# Mutating a minibinder against a SnoaL-like protein

The target is a SnoaL-like domain-containing protein from Mesorhizobium.

Target sequence: MTHELVIDIAANDLSRQTAEIMRRFNDVFQRHDPTALAELVAEDCVIENTVPAPDGARHAGKAACVALWSAIATQPGTRFDIEETFVAGDRATIRWRYFMADGNSLRGVNLMRVAGGRIVEAMGYVKG

Starting binder sequence: GVRLLPPFELEYEGVRFSVHAAKDPDDKAQVVLRPLNGGFSEPLYTHTLEVPNIGDLTEEEVQALVRERAERAIREIVEEERRR

Here is the predicted structure of the unmutated complex.
Amino acid sequence: MTHELVIDIAANDLSRQTAEIMRRFNDVFQRHDPTALAELVAEDCVIENTVPAPDGARHAGKAACVALWSAIATQPGTRFDIEETFVAGDRATIRWRYFMADGNSLRGVNLMRVAGGRIVEAMGYVKG
Amino acid sequence: GVRLLPPFELEYEGVRFSVHAAKDPDDKAQVVLRPLNGGFSEPLYTHTLEVPNIGDLTEEEVQALVRERAERAIREIVEEERRR
């Protein structure tokens, strides 16, 4: 009965792929090393950033997204604590605390979407 | 494809910024300026720099264009913040 354990490989693979992309994305910020971003980010990626209020700035296209995330990841004296990464299919949420260089912190969440093995959307929100 | 340029710092009248850029084969560089001092209205400032024939330029040449644009932008940002 070799077919009883056939799992929908597309659904499982998609969640596993998304989780691996998120792990690598989180590592960019944990290691302050943006080199993986060029692989991780889709050509048509869009970021809605956490700032400025009320809507956040929109950054469209791979070069803009990579430049933005590189600037954030490599800022001296800052760090992210990743509180949770939750993955379902082609979507993920990343809950985080961001410590600024002055020692203050804030908490936020990124709503992430992947397609074709790459990040296509990231919508950022912070607690107000 | 899209490539990160080496980041660098600039200073204008005591205010330091980090400068980050990625070049795009569509004749653009995407530039991000981050103030390293407190007191700025925005945590990041972004610009799209048009760079005609970017594929014909060395990384050093593109970096020089990014620096020139960043210097102008940083001066404008600091002067605007001081008017507030």

All structures and outcomes here are computed predictions, so experiments might show something different.

1. What does T46I do in the binder's fourth strand? Prediction: The mutant scores far below the starting sequence, which remains the working design. Thr46 rests against target His59, and with isoleucine the binder cannot be placed reliably. Trading a hydroxyl for extra hydrocarbon may suit this spot poorly.

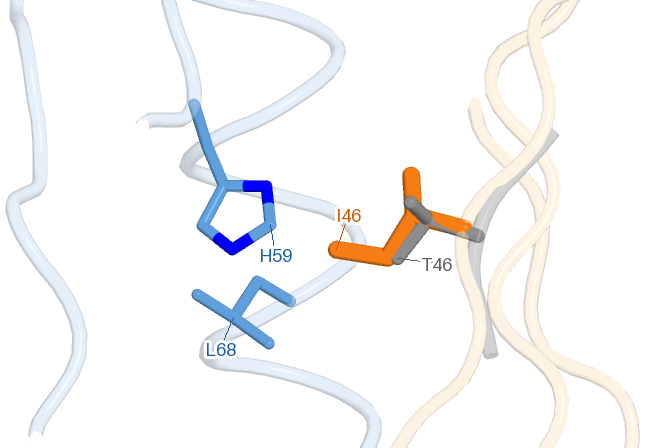
T46I near target His59 and Leu68, with the old side chain gray, the new one orange and target residues blue. Dashes in these pictures mark polar contacts in a single prediction; the discussion ignores those that don't recur across predictions.

2. How does V2K fare in the binder's N-terminal loop? Prediction: It falls far below the working design and is dropped. Val2 lies against target Lys62 and Ala63, while the mutant has no dependable docking arrangement. Repulsion between the new lysine and target Lys62 is a plausible cause.

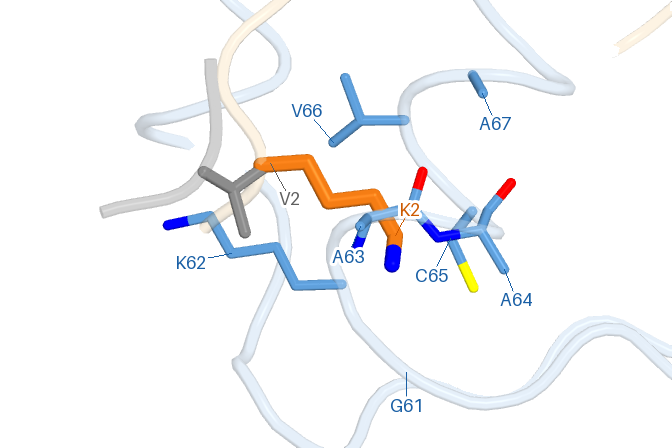
V2K laid onto the earlier design's pose, with target residues Gly61 through Ala67.

3. Does D24E, in the binder's second strand, make a difference? Prediction: Yes, it scores far below the working design. Asp24 contacts target Ala63, but the complex becomes uncertain with glutamate. Since the charge is unchanged, the extra length is the likelier problem, and aspartate stays.

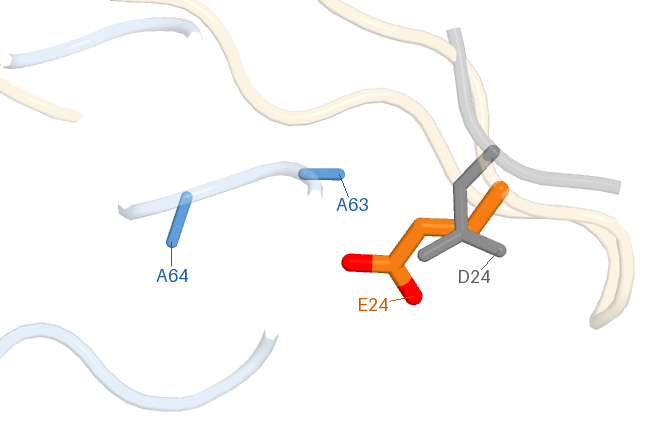
D24E beside target Ala63 and Ala64.

4. What follows when E42K reverses a charge in a binder loop? Prediction: The mutant scores about level with the working design and is not adopted. Glu42 only grazes target Pro52, and lysine finds no lasting partner, suggesting that charge here matters little.

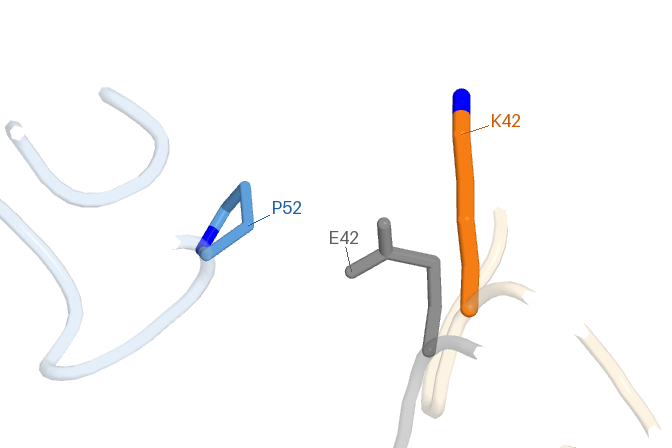
E42K with target Pro52.

5. What about A21E, in the binder's second strand? Prediction: This lands far below the working design, so alanine remains. Ala21 hardly meets target Ala67, yet the mutant has no reliable placement. So slight a contact does not explain the result.

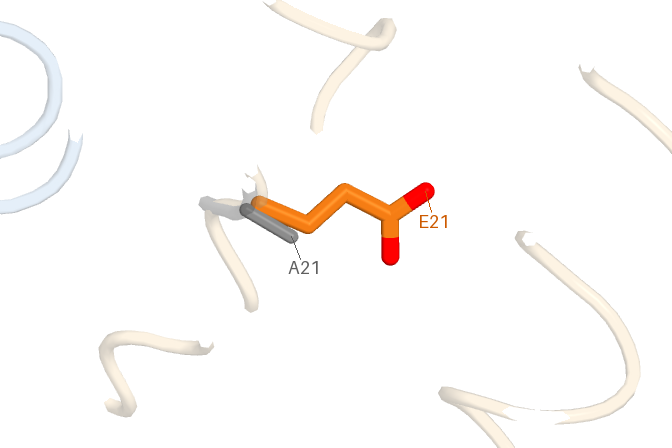
A21E, with no target residue near enough to draw.

6. How does Q30N affect the binder's third strand? Prediction: It scores far below the working design and is discarded. Gln30 sits against target Ala63 and Ala64, whereas asparagine leaves the docking in doubt. The shorter amide may be unable to cover this stretch of helix.

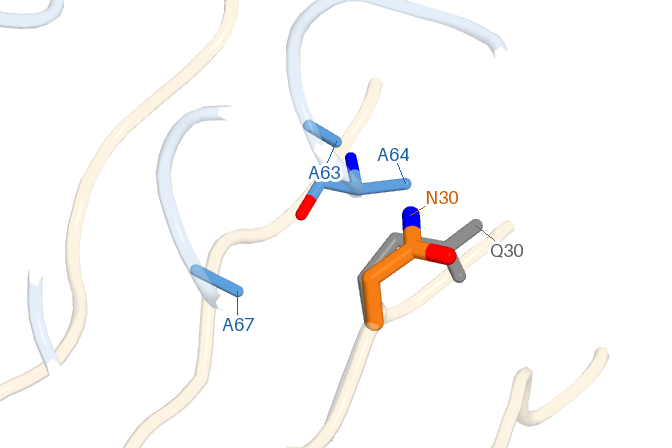
Q30N near target Ala63, Ala64 and Ala67.

7. What happens with L4W in the binder's N-terminal loop? Prediction: The score drops far below that of the working design, which keeps leucine. Leu4 nestles against target Pro34, Val66 and Ser70. No convincing complex emerges with tryptophan, perhaps because its broad, rigid ring cannot fit the same space.

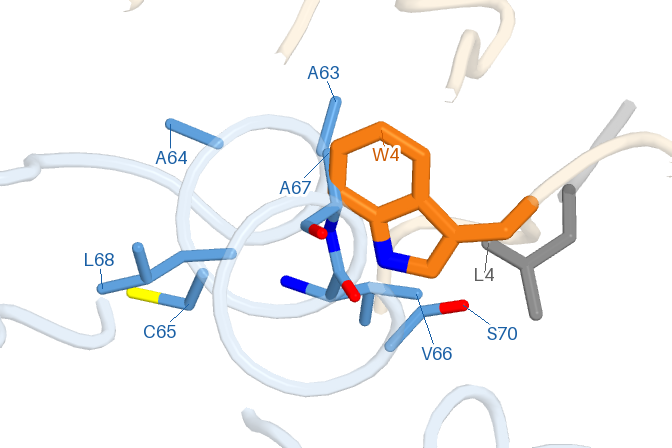
L4W laid onto the earlier design's pose, with target residues including Ala63, Val66, Ala67 and Ser70.

8. Where does R34M, in the third strand, leave the binder? Prediction: It scores far above the working design and takes its place. Arg34 touches and hydrogen-bonds to target Gln75. Methionine gives up that bond but packs against target Ala71, Ile72 and Gln75, while binder Leu44 loses contact with Ile72. A flexible, uncharged side chain seems better matched to this largely nonpolar end of the helix.

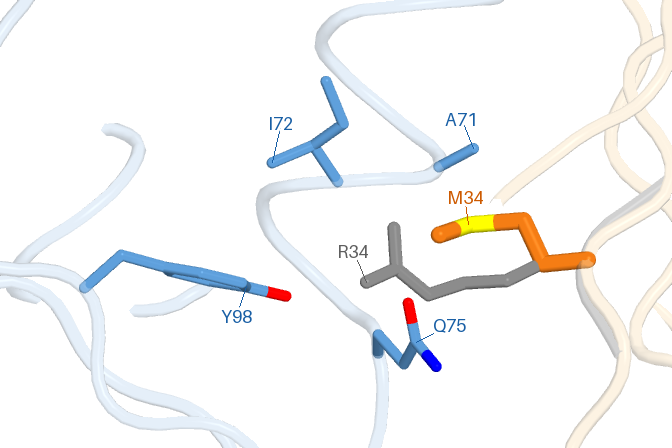
R34M among target Ala71, Ile72, Gln75 and Tyr98.

9. Does moving a side-chain branch with L36I matter in a binder loop? Prediction: The two designs score about the same, and leucine stays. Leu36 leans on target Pro76, while isoleucine merely brushes target Gln75 and Ala101. Binder Pro35 gains a backbone hydrogen bond to Gln75, which may offset the lost packing.

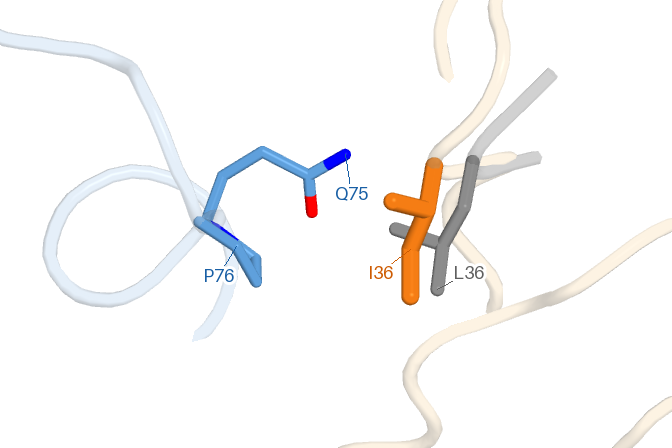
L36I beside target Gln75 and Pro76.

10. What comes of P43L, in the loop before the binder's fourth strand? Prediction: It roughly ties with the working design and is not carried forward. Pro43 contacts target Val51, whereas leucine has no consistent partner. Meanwhile, target Leu68 exchanges contact with binder Leu44 for binder Val32. The proline contact appears dispensable.

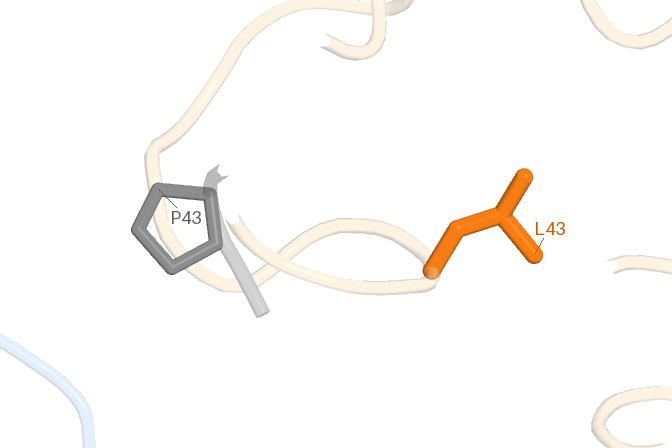
P43L, with the old binder laid onto the new pose and no target residue close enough to draw.

11. How does the binder respond to A22L in its second strand? Prediction: The mutant scores far below the working design and is set aside. Ala22 meets target Ala63 and Ala67. Leucine keeps both and adds target Val66, but binder Leu4 loses its contacts with target Pro34 and Val66. The larger side chain probably crowds out its neighbor.

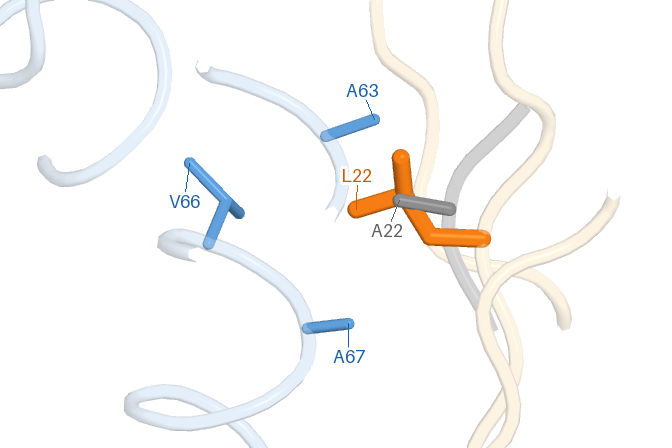
A22L against target Ala63, Val66 and Ala67.

12. What is the effect of V32A in the binder's third strand? Prediction: It comes in far below the working design, so valine is retained. Val32 spans target Ala67 and Ala71, while alanine reaches only Ala67. Binder His20 gains packing and a hydrogen bond with target Ser70, apparently too little to repay the lost nonpolar coverage.

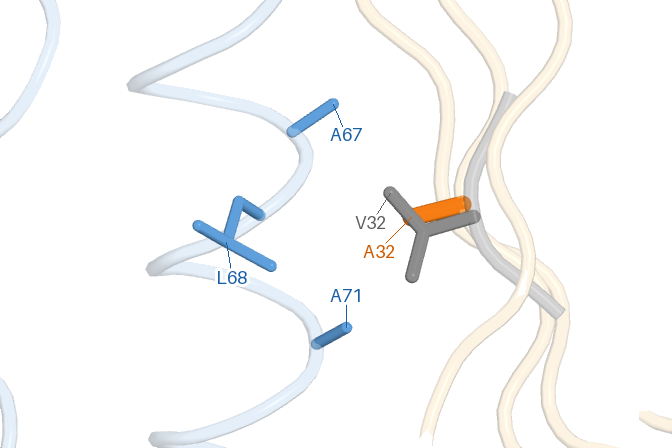
V32A facing target Ala67, Leu68 and Ala71.

13. And V32Y, at the same binder position? Prediction: This too scores far below the working design and is dropped. Valine's fit against target Ala67 and Ala71 gives way to an uncertain complex. Taken with the alanine mutant, this suggests a space that needs filling but cannot hold an aromatic ring.

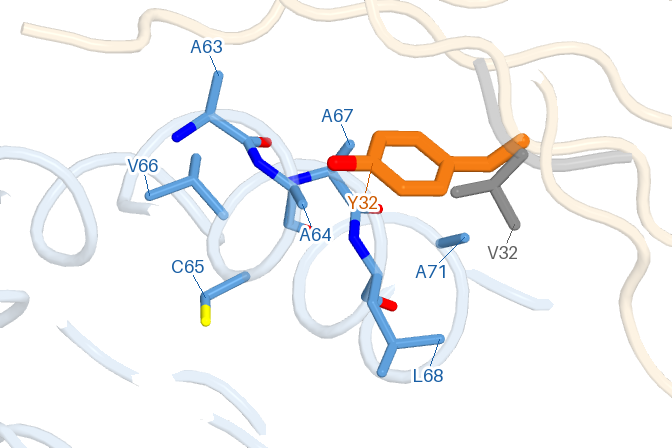
V32Y laid onto the earlier design's pose, with target residues including Ala64, Ala67, Leu68 and Ala71.

14. What does H20N do in the binder's second strand? Prediction: The mutant scores above the working design, and the mutation joins R34M. His20 contacts target Ala71. Asparagine preserves that contact and adds packing and a hydrogen bond with target Ser70. Its compact amide may suit this polar part of the helix better than a ring does.

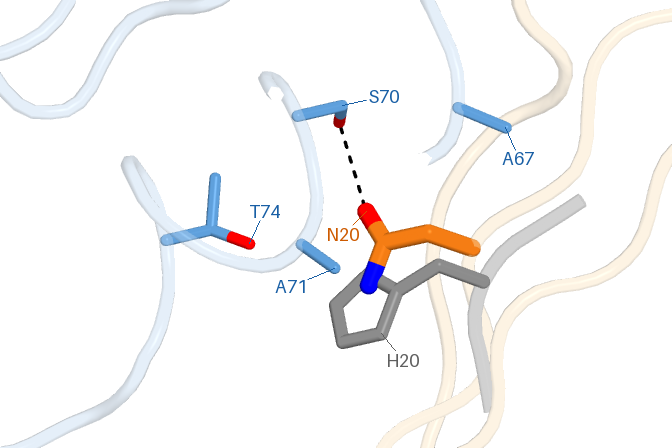
H20N near target Ala67, Ser70, Ala71 and Thr74.

15. How does N20S fare at that same binder site? Prediction: It scores far below the working design, so asparagine stays. Serine still touches target Ala71 but loses both the packing and the hydrogen bond with target Ser70, although binder Ala22 gains contact with target Ala67. Polarity alone seems insufficient without the reach to use it.

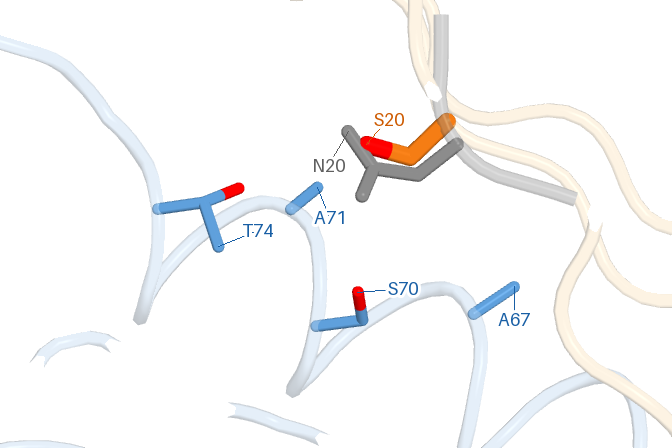
N20S near target Ala67, Ser70, Ala71 and Thr74.

16. What follows from Q30H in the binder's third strand? Prediction: It scores above the working design and is kept. Like glutamine, histidine lies against target Ala63 and Ala64, so the contact changes are elsewhere. Binder Val2 and Ala22 gain target Val66, and binder Ser18 hydrogen-bonds to target Gln75. Binder Leu4 and Asn20 let go of target Ser70, hydrogen bond included. The ring may nudge the binder into a better overall fit, in which that bond is expendable.

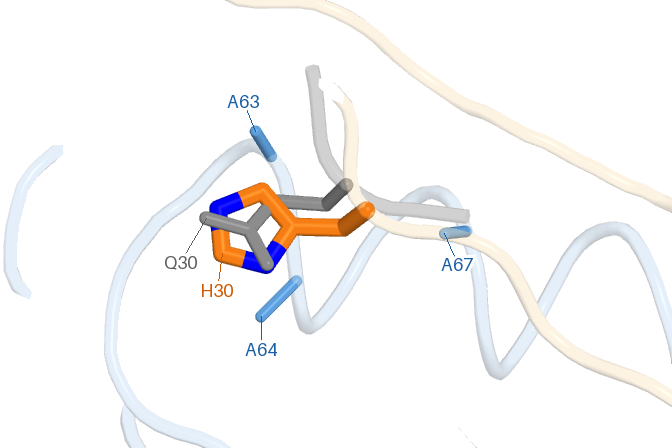
Q30H beside target Ala63, Ala64 and Ala67.

The best design combines R34M, H20N and Q30H. It scores far above the starting binder, and its interface is predicted with confidence.

Final binder sequence: GVRLLPPFELEYEGVRFSVNAAKDPDDKAHVVLMPLNGGFSEPLYTHTLEVPNIGDLTEEEVQALVRERAERAIREIVEEERRR

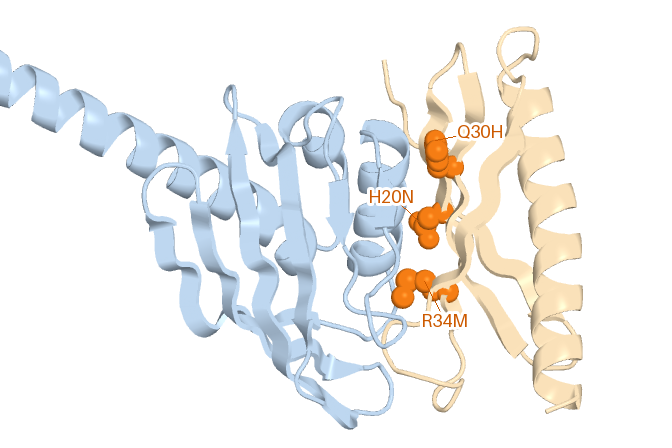
The whole final complex, with the target pale blue, the binder pale orange and the side chains changed by H20N, Q30H and R34M as orange spheres.

The predictions favor a binder whose strands lay closely fitted side chains along the target's alanine-rich helix, from Lys62 to Thr74. At binder position 34, flexible, nonpolar methionine covers target Ala71, Ile72 and Gln75 and brings the largest gain. Binder position 32 favors medium-sized valine over target Ala67, Leu68 and Ala71. Binder position 22 does best with small alanine, apparently leaving room for binder Leu4, which joins binder Val2 around target Val66.

Among the binder's polar positions, 30 favors histidine against target Ala63 and Ala64. Position 20 favors asparagine, which in the final complex touches target Ala71 and hydrogen-bonds to target Thr74. Binder loop positions 36, 42 and 43 tolerate the single mutation tried at each, without benefit.

The predictions argue against added bulk at binder positions 4, 22 and 32, and against shrinking to serine at 20, asparagine at 30 or alanine at 32. They also disfavor lysine at 2, glutamate at 21 or 24, and isoleucine at 46. Against this target, side-chain size and reach appear to matter as much as chemical class.